# Shaping an antibody interface against a lipocalin-like protein

The target is a bacterial lipocalin-like domain-containing protein.

Target sequence: MEHLVQTKIKPFVGKWSILEMEAWDREYVNMEVPGYFSFNKDGRGSFQFGLVRGEMDCRLENVGGKARIEFSWEGQDELDPVNGRGWAVIEDEELRGRIFLHLGDDSGFRATRS

Starting Fv, with heavy (HC) and light (LC) chains each numbered sequentially: VH: QVQLQESGPGLVKPSETLSLTCTVSGFSVSDYMLHWVRQAPGKGLEWLGVIMNVTSAIYNTPFTSRLTISVDTSKNQFSLKLSSVTAADTAVYYCARNWLSAFAHWGQGTLVTVSS VL: EIVLTQSPDFQSVTPKEKVTITCRASQSIRLLLHWYQQKPDQSPKLLIKHAKSLESGIPSRFSGSGSGTDFTLTINSLEAEDAATYYCQQSEDLPRTFGQGTKLEIK

Predicted starting complex, target first:
């Protein structure tokens, strides 16, 4: 079980630099640090864009024959705790997905391997 | 749903303490930066202070000696006390909460008049 | 303390015209500038956050621009319901501060 998850998550592992988000301007996305999503082989990860940062708990799914990483996350918006969910796929060597803030905004994103 | 509502006396005598409570729903007072803002009649918005982590308060400079903001986690409320009030403290008082750094959520406001 | 200066203080405007309101910060606030609309006897209403991001439910005729110290709120094709007072507010630092306000009236 753990072995199969680690094998299938491997294409996602590493750090991905955010190219674009639907809801936020690129300048905001990179305001504090270069915006990113990072996935570990143990199924955890982290992200930050602007003042929003979080730790991810990831699961692999198969959606329409395509591997999709799905995650829940918890973190901070500046000093306020926030949490949510999201998902991503790899298309054309880009990470493409959507992140949701619980009871709040959601945004598509595109990222490239760092 | 995130909601905030101010309550308290609408009339306060000079030199006494103005005391207001903000009752919130849809979130915990212990988890957010919680702000008070006021607006004197016909004037602009004036930020009074913030409380975070239940006990960590920062006040706008003119109010540091007179203002206390506190949290009651059991009632999911936070409060404002402003001592030694004068007519210049007559204003509509708002409580507010951050969302993505902005004040996306405001109470309806409550008018407090300082008068004899 | 970061001072925000709005211009103009007051503007009488004709429906369907474009309106521009400026906000100048005394030091860089990056993109941490937010715009509010306030109608008489109402709470402020968030229009734009992070200088440029339109809040959900706000008409697309509202837009924001700028970064650093100079910011602009634009209302394209003004409507009668847009008569209100507009405030900018910074969240780069504590204390939070507001601009003095810009009152728009319909001519």
């Amino acid at each position: 079980m753990e072995h199969l998850v680690q094998t299938k998550i491997k294409p996602f592992v590493g750090k991905w630099s955010i190219l674009e988000m639907e809801a936020w301007d690129r300048e905001y996305v990179n305001m504090e640090v270069p915006g990113y999503f990072s996935f570990n082989k143990d199924g955890r990860g982290s992200f930050q864009f602007g003042l929003v940062r979080g730790e991810m708990d990831c699961r692999l799914e198969n959606v329409g024959g395509k591997a999709r990483i799905e995650f829940s996350w918890e973190g901070q918006d500046e000093l306020d705790p926030v949490n949510g969910r999201g998902w991503a796929v790899i298309e054309d060597e880009e990470l493409r997905g959507r992140i949701f803030l619980h009871l709040g905004d959601d945004s598509g994103f595109r990222a490239t391997r760092s | 749903q995130v909601q905030l509502q101010e309550s308290g006396p609408g009339l306060v005598k000079p030199s006494e303490t103005l005391s207001l409570t903000c009752t919130v729903s849809g979130f915990s007072v212990s988890d957010y930066m919680l702000h008070w803002v006021r607006q004197a009649p016909g004037k602009g918005l004036e930020w009074l202070g913030v409380i975070m982590n239940v006990t960590s308060a920062i006040y706008n400079t003119p109010f540091t000696s007179r203002l206390t903001i506190s949290v009651d986690t059991s009632k999911n409320q936070f409060s404002l006390k402003l001592s030694s009030v004068t007519a210049a403290d007559t204003a509509v008082y708002y409580c507010a909460r951050n969302w993505l750094s902005a004040f996306a959520h405001w109470g309806q406001g409550t008018l407090v008049t300082v008068s004899s | 303390e970061i001072v925000l200066t709005q211009s103009p203080d007051f503007q009488s405007v004709t429906p369907k015209e474009k309106v521009t309101i400026t906000c100048r910060a005394s030091q860089s606030i990056r993109l941490l500038l937010h715009w509010y609309q306030q109608k008489p006897d109402q709470s402020p209403k968030l229009l734009i956050k992070h200088a440029k991001s339109l809040e959900s439910g706000i008409p697309s005729r509202f837009s924001g621009s700028g970064s650093g110290t100079d910011f602009t709120l634009t209302i394209n094709s003004l409507e009668a319901e847009d008569a209100a007072t507009y405030y900018c507010q910074q969240s780069e630092d504590l204390p939070r501060t507001f601009g003095q306000g810009t009152k728009l009236e319909i001519k």

All structures and binding effects described here are predicted by computation; none is measured.

## HC CDR3 and the light-chain loops

Problem 1. With the starting design as the reference, is binding impaired by HC L100F/LC L31F?

Solution. Yes, predicted binding is severely impaired. In the reference, HC L100 rests against target W24 and D77, with a backbone hydrogen bond to D77, while LC L31 lies against target E27 and Y28. The variant cannot be placed reliably on the target. The larger rings may not fit, but this step cannot separate their effects.

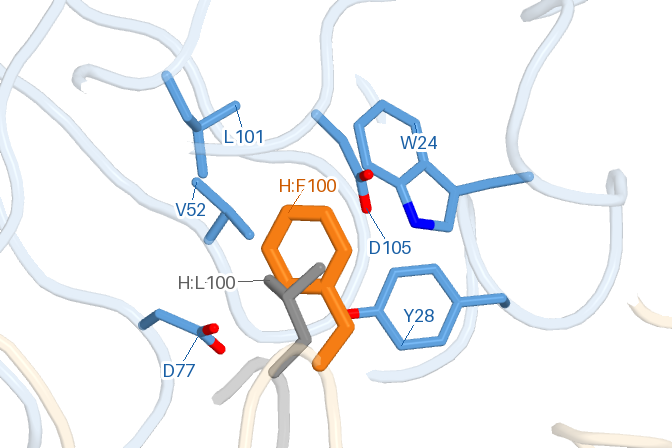
HC L100F near target W24, Y28, V52, D77, L101 and D105, with the old side chain gray, the new one orange and target residues blue. These views use one predicted model apiece and draw its polar contacts as dashes; the text follows the consensus of the predictions, so the two can differ.

Problem 2. How does LC R30V stack up against the reference?

Solution. Far behind it in predicted binding. This CDR1 arginine touches target M31 and forms a salt bridge with target E32. Valine is short and uncharged, so it cannot supply that bridge, which may be why no dependable binding arrangement emerges.

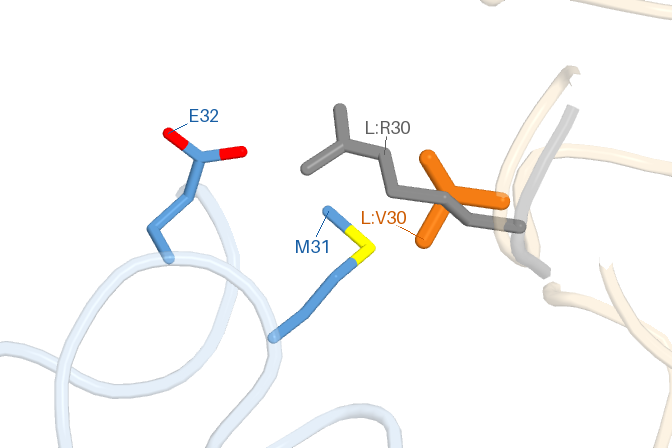
LC R30V beside target M31 and E32.

Problem 3. What does LC L31D/H50F do to affinity?

Solution. It sharply lowers predicted affinity. LC L31 and the CDR2 residue H50 both lean on target Y28, and replacing them leaves the complex uncertain. Aspartate could be repelled by target E27, though the phenylalanine may also contribute.

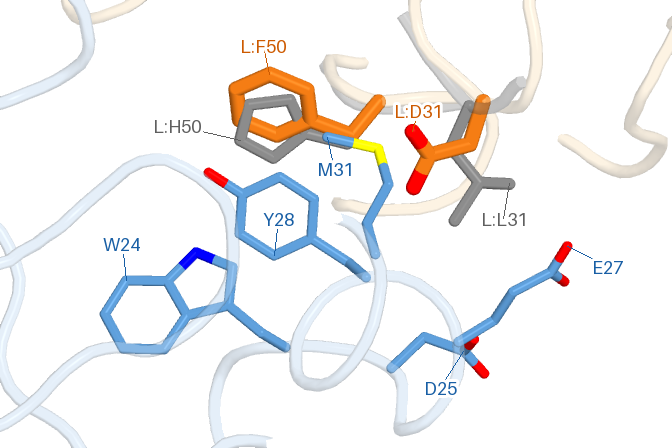
LC L31D/H50F overlaid on the reference pose, with target W24, D25, E27, Y28 and M31.

Problem 4. Could LC L31Y weaken the interaction?

Solution. Yes, it is expected to weaken it greatly. Leucine's fit against target E27 and Y28 gives way to a complex with no trustworthy geometry. Tyrosine adds no charge, so size or shape is a plausible cause.

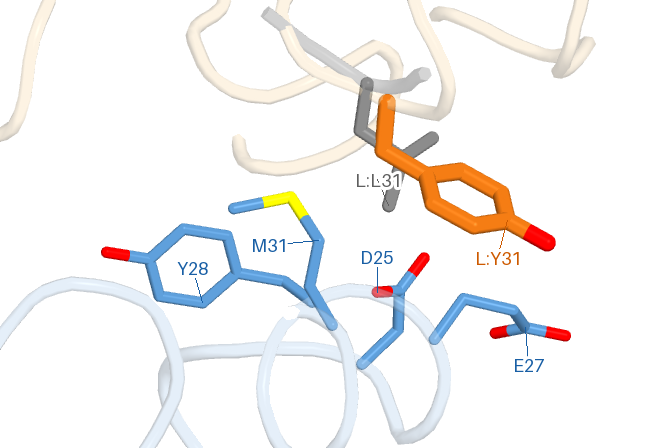
LC L31Y with target D25, E27, Y28 and M31.

## The heavy chain and target residues 77 to 81

Problem 5. Is HC Y32H a stronger or weaker binder than the reference?

Solution. Stronger, by prediction, and it becomes the reference. The CDR1 tyrosine sits against target D80, whereas the smaller histidine only grazes it. These contacts do not explain the gain.

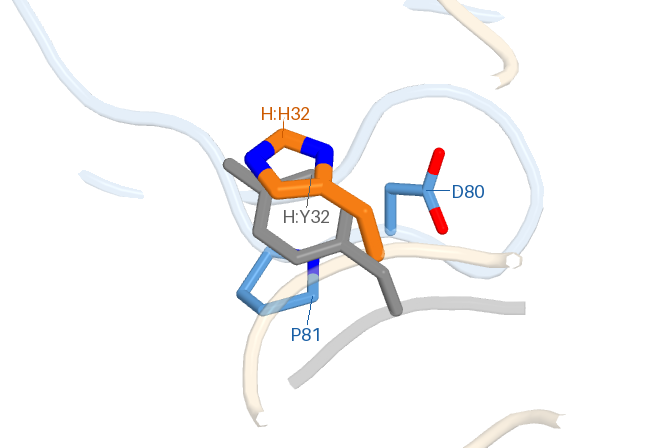
HC Y32H beside target D80 and P81.

Problem 6. Suppose you are deciding whether to order HC N98K/S101R. Does it bind better or worse than the reference?

Solution. Better: predicted binding improves, and both CDR3 replacements join HC H32 in the reference. HC N98 offers a hydrogen bond to target D80. Lysine instead forms salt bridges with target D77, E78 and D80, packs against E78 and hydrogen-bonds to the D77 backbone. HC S101 hardly reaches the target, while arginine lies along target L51 and E78 and pairs with the latter's charge.

Nearby, HC CDR1 gains packing, although HC L100 loses target W24. Long, positive side chains appear to suit this acidic stretch, but this step alone cannot apportion the credit.

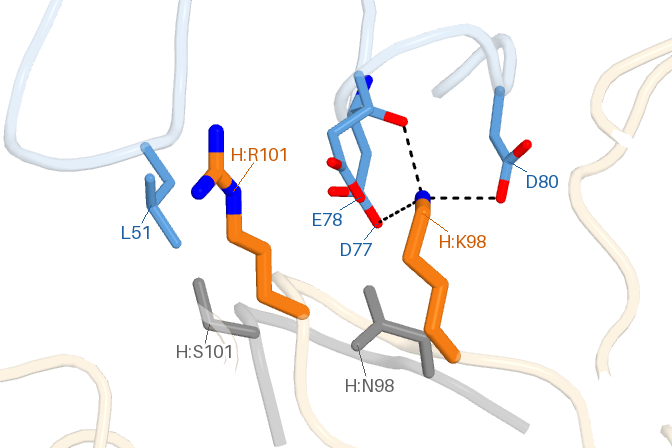
HC N98K/S101R with target L51, D77, E78 and D80.

## LC CDR1 at the target helix

Problem 7. Is binding impaired by LC L31D alone?

Solution. Yes, heavily, in the prediction. Where leucine packs against target E27 and Y28, aspartate yields no credible placement. Step 3's companion replacement is therefore unnecessary for a large loss. Trading a hydrophobic contact for a negative charge beside target E27 is probably enough.

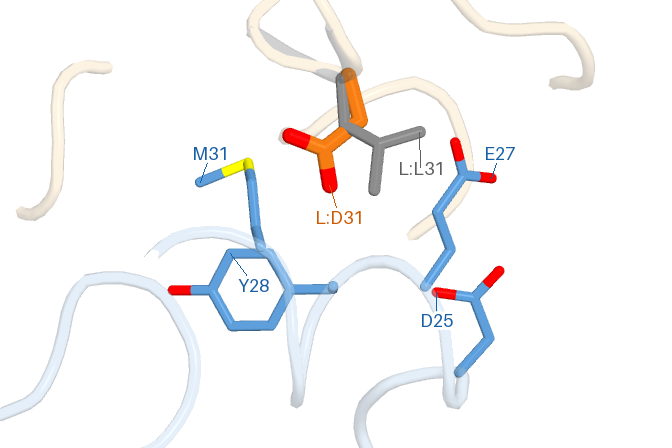
LC L31D overlaid on the reference pose, with target D25, E27, Y28 and M31.

## HC CDR3, the light chain and their acidic partners

Problem 8. How does HC K98R compare with the reference on binding?

Solution. It is predicted to fall behind. Arginine keeps the salt bridge to target D80 but loses lysine's links to D77 and E78, and HC H32, M33 and L100 each shed some packing. Positive charge alone seems insufficient: lysine's compact tip may fit among these acids better than arginine's broad, flat one.

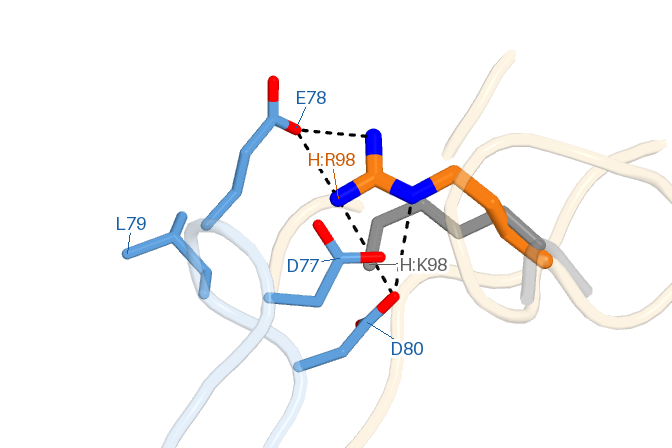
HC K98R with target D77, E78, L79 and D80.

Problem 9. What happens to affinity with HC K98N/LC H50M?

Solution. Computed affinity drops. Asparagine gives up lysine's salt bridges and merely brushes target E78 and D80. Methionine keeps histidine's contact with target Y28 but not L51, and HC W99 loses its hydrogen bond to target D105. The missing lysine is a likely contributor, given step 8, but neither replacement is isolated here.

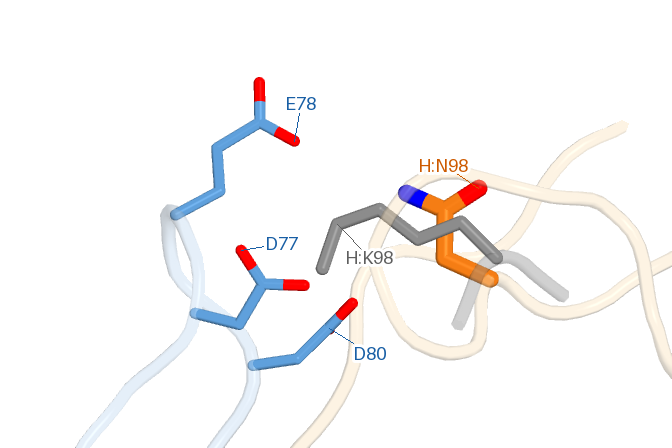
HC K98N with target D77, E78 and D80.

Problem 10. Could LC R30N loosen the hold on the target?

Solution. Yes, a weaker hold is predicted. Asparagine still touches target M31, but the bridge to E32 disappears, as does that between LC K52 and target D25. New contacts elsewhere, including HC L100 against target W24, apparently do not compensate.

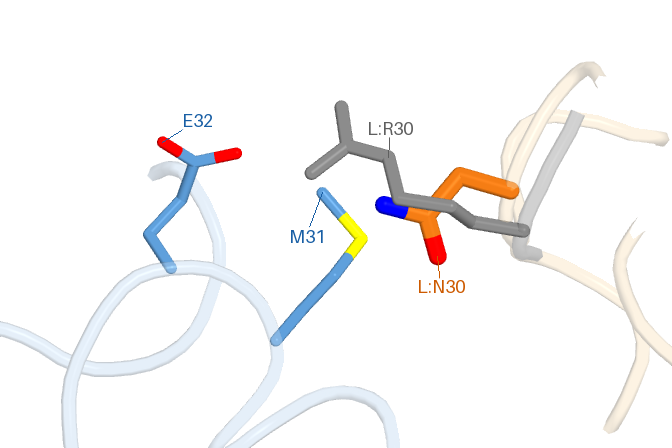
LC R30N beside target M31 and E32.

Problem 11. Does HC R101S/LC S53N make a stronger or weaker binder than the reference?

Solution. Weaker, as modelled. Serine loses arginine's packing against target L51 and E78, along with the E78 salt bridge, and HC CDR1 loses packing too. In LC CDR2, asparagine settles against target W24, which serine only skims. The lost arginine plausibly outweighs that contact, although the paired replacements leave this unproven.

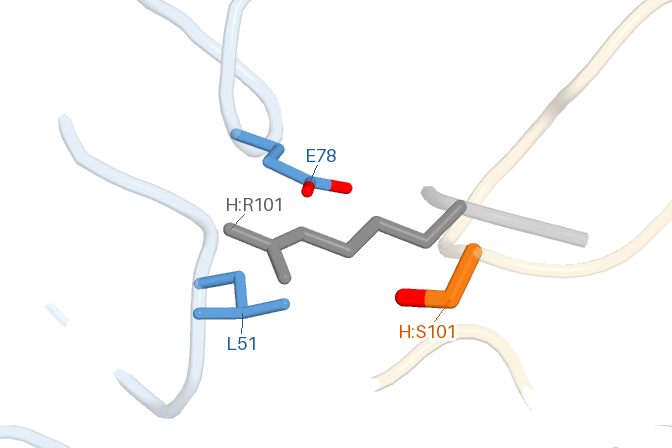
HC R101S beside target L51 and E78.

## The CDR1 loops of both chains

Problem 12. You are considering an order for LC L31W. Would it bind better or worse than the reference?

Solution. Much worse, according to the prediction. With tryptophan in place of the leucine that meets target E27 and Y28, the antibody has no well-defined position. Together with tyrosine in step 4, this suggests little tolerance for aromatic bulk here.

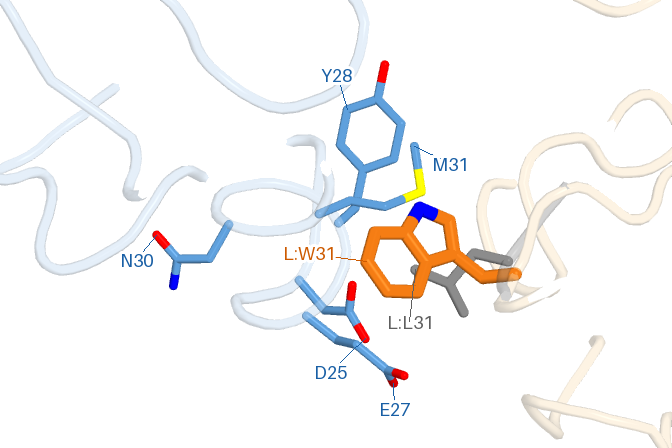
LC L31W overlaid on the reference pose, with target D25, E27, Y28, N30 and M31.

Problem 13. Does LC L32E impair binding?

Solution. Yes, modelled binding suffers badly. Leucine nestles against target M31, whereas glutamate scarcely meets target Y28, M31 or L51. Hydrogen bonds from HC W99 to target D105 and from LC S67 to target E27 also vanish. A carboxylate is probably a poor match for this largely nonpolar patch.

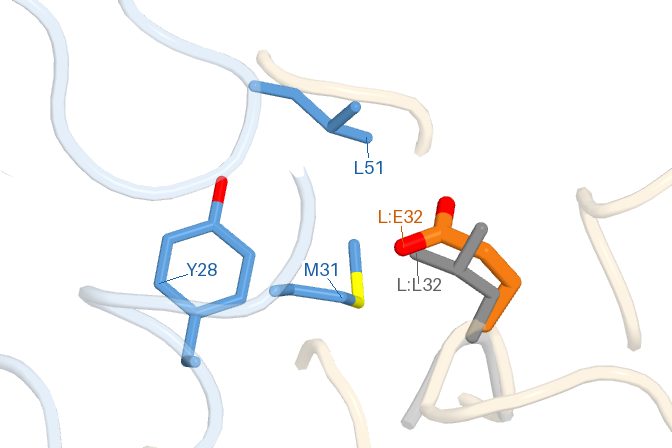
LC L32E with target Y28, M31 and L51.

Problem 14. Where does LC R30Y stand against the reference?

Solution. Far behind on computed binding. Tyrosine retains contact with target M31 but forfeits the E32 salt bridge, and HC D31, W99 and L100 lose contacts as well. Valine, asparagine and tyrosine differ widely yet all lack positive charge, which points to the bridge as important.

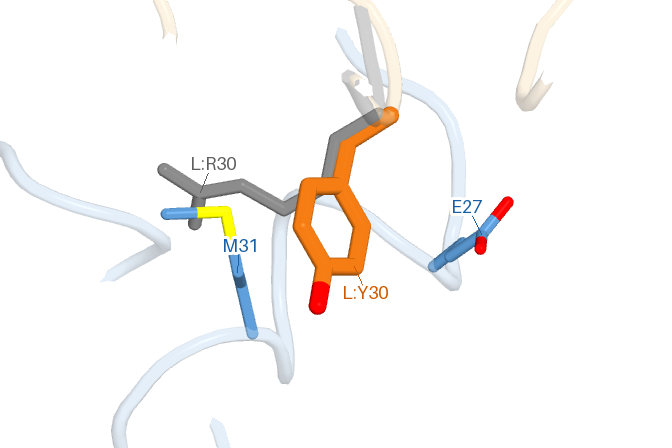
LC R30Y with target E27 and M31, the reference binder overlaid on the variant's pose.

Problem 15. What does HC H32Y do to affinity?

Solution. It raises predicted affinity, and the replacement is kept. Histidine and tyrosine both lie against target D80 and P81, so the contacts offer no clear explanation. This reverses step 5, suggesting that the preferred ring depends on its surroundings, which now include HC K98 and R101.

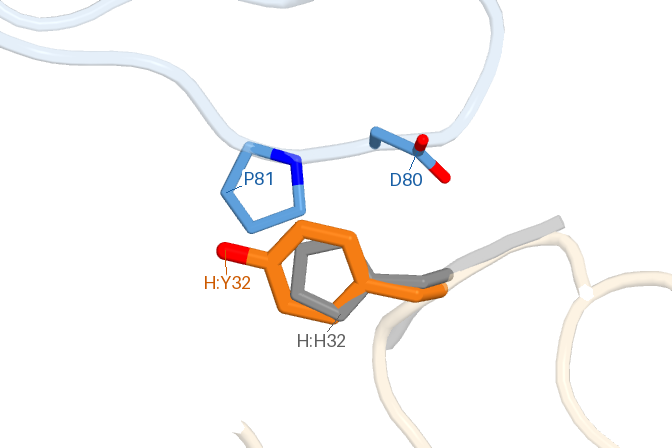
HC H32Y beside target D80 and P81.

## The interface as a whole

The best design in the series comes from step 15. It differs from the start only by HC N98K/S101R and ranks far above it in predicted binding, with moderate confidence in the modelled interface.

Its sequence: VH: QVQLQESGPGLVKPSETLSLTCTVSGFSVSDYMLHWVRQAPGKGLEWLGVIMNVTSAIYNTPFTSRLTISVDTSKNQFSLKLSSVTAADTAVYYCARKWLRAFAHWGQGTLVTVSS VL: EIVLTQSPDFQSVTPKEKVTITCRASQSIRLLLHWYQQKPDQSPKLLIKHAKSLESGIPSRFSGSGSGTDFTLTINSLEAEDAATYYCQQSEDLPRTFGQGTKLEIK

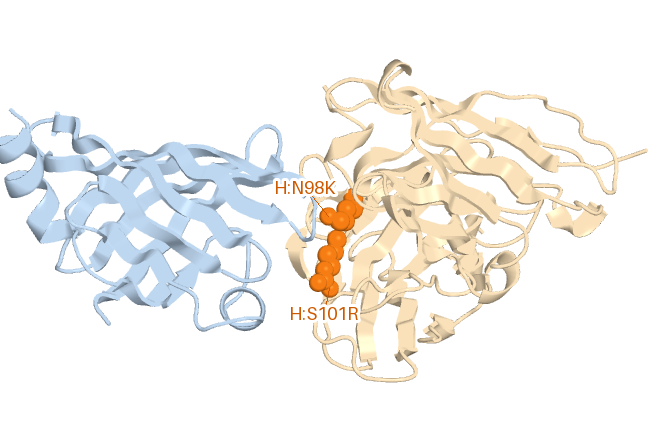
The whole complex, with the target pale blue, the binder pale orange and the HC N98K/S101R side chains as orange spheres.

The predictions favor well-placed positive charges facing the target's acids. Target D77, E78 and D80 are best served here by HC K98 together with HC R101, supported by LC R96. LC R30 pairs with target E32, and LC K52, never varied, pairs with target D25 and E27.

Around these charges, the predictions favor hydrophobic packing of moderate size: leucine at LC 31 against target E27, Y28 and M31, and at LC 32 against target M31 and L51. HC M33, W99 and L100 add packing and hydrogen bonds, though none is tested alone. At HC 32, tyrosine is preferred over histidine once both new CDR3 charges are present.

The predictions argue against acids at LC 31 or 32, large aromatics at LC 31, neutral replacements at LC 30, and treating arginine as interchangeable with lysine at HC 98.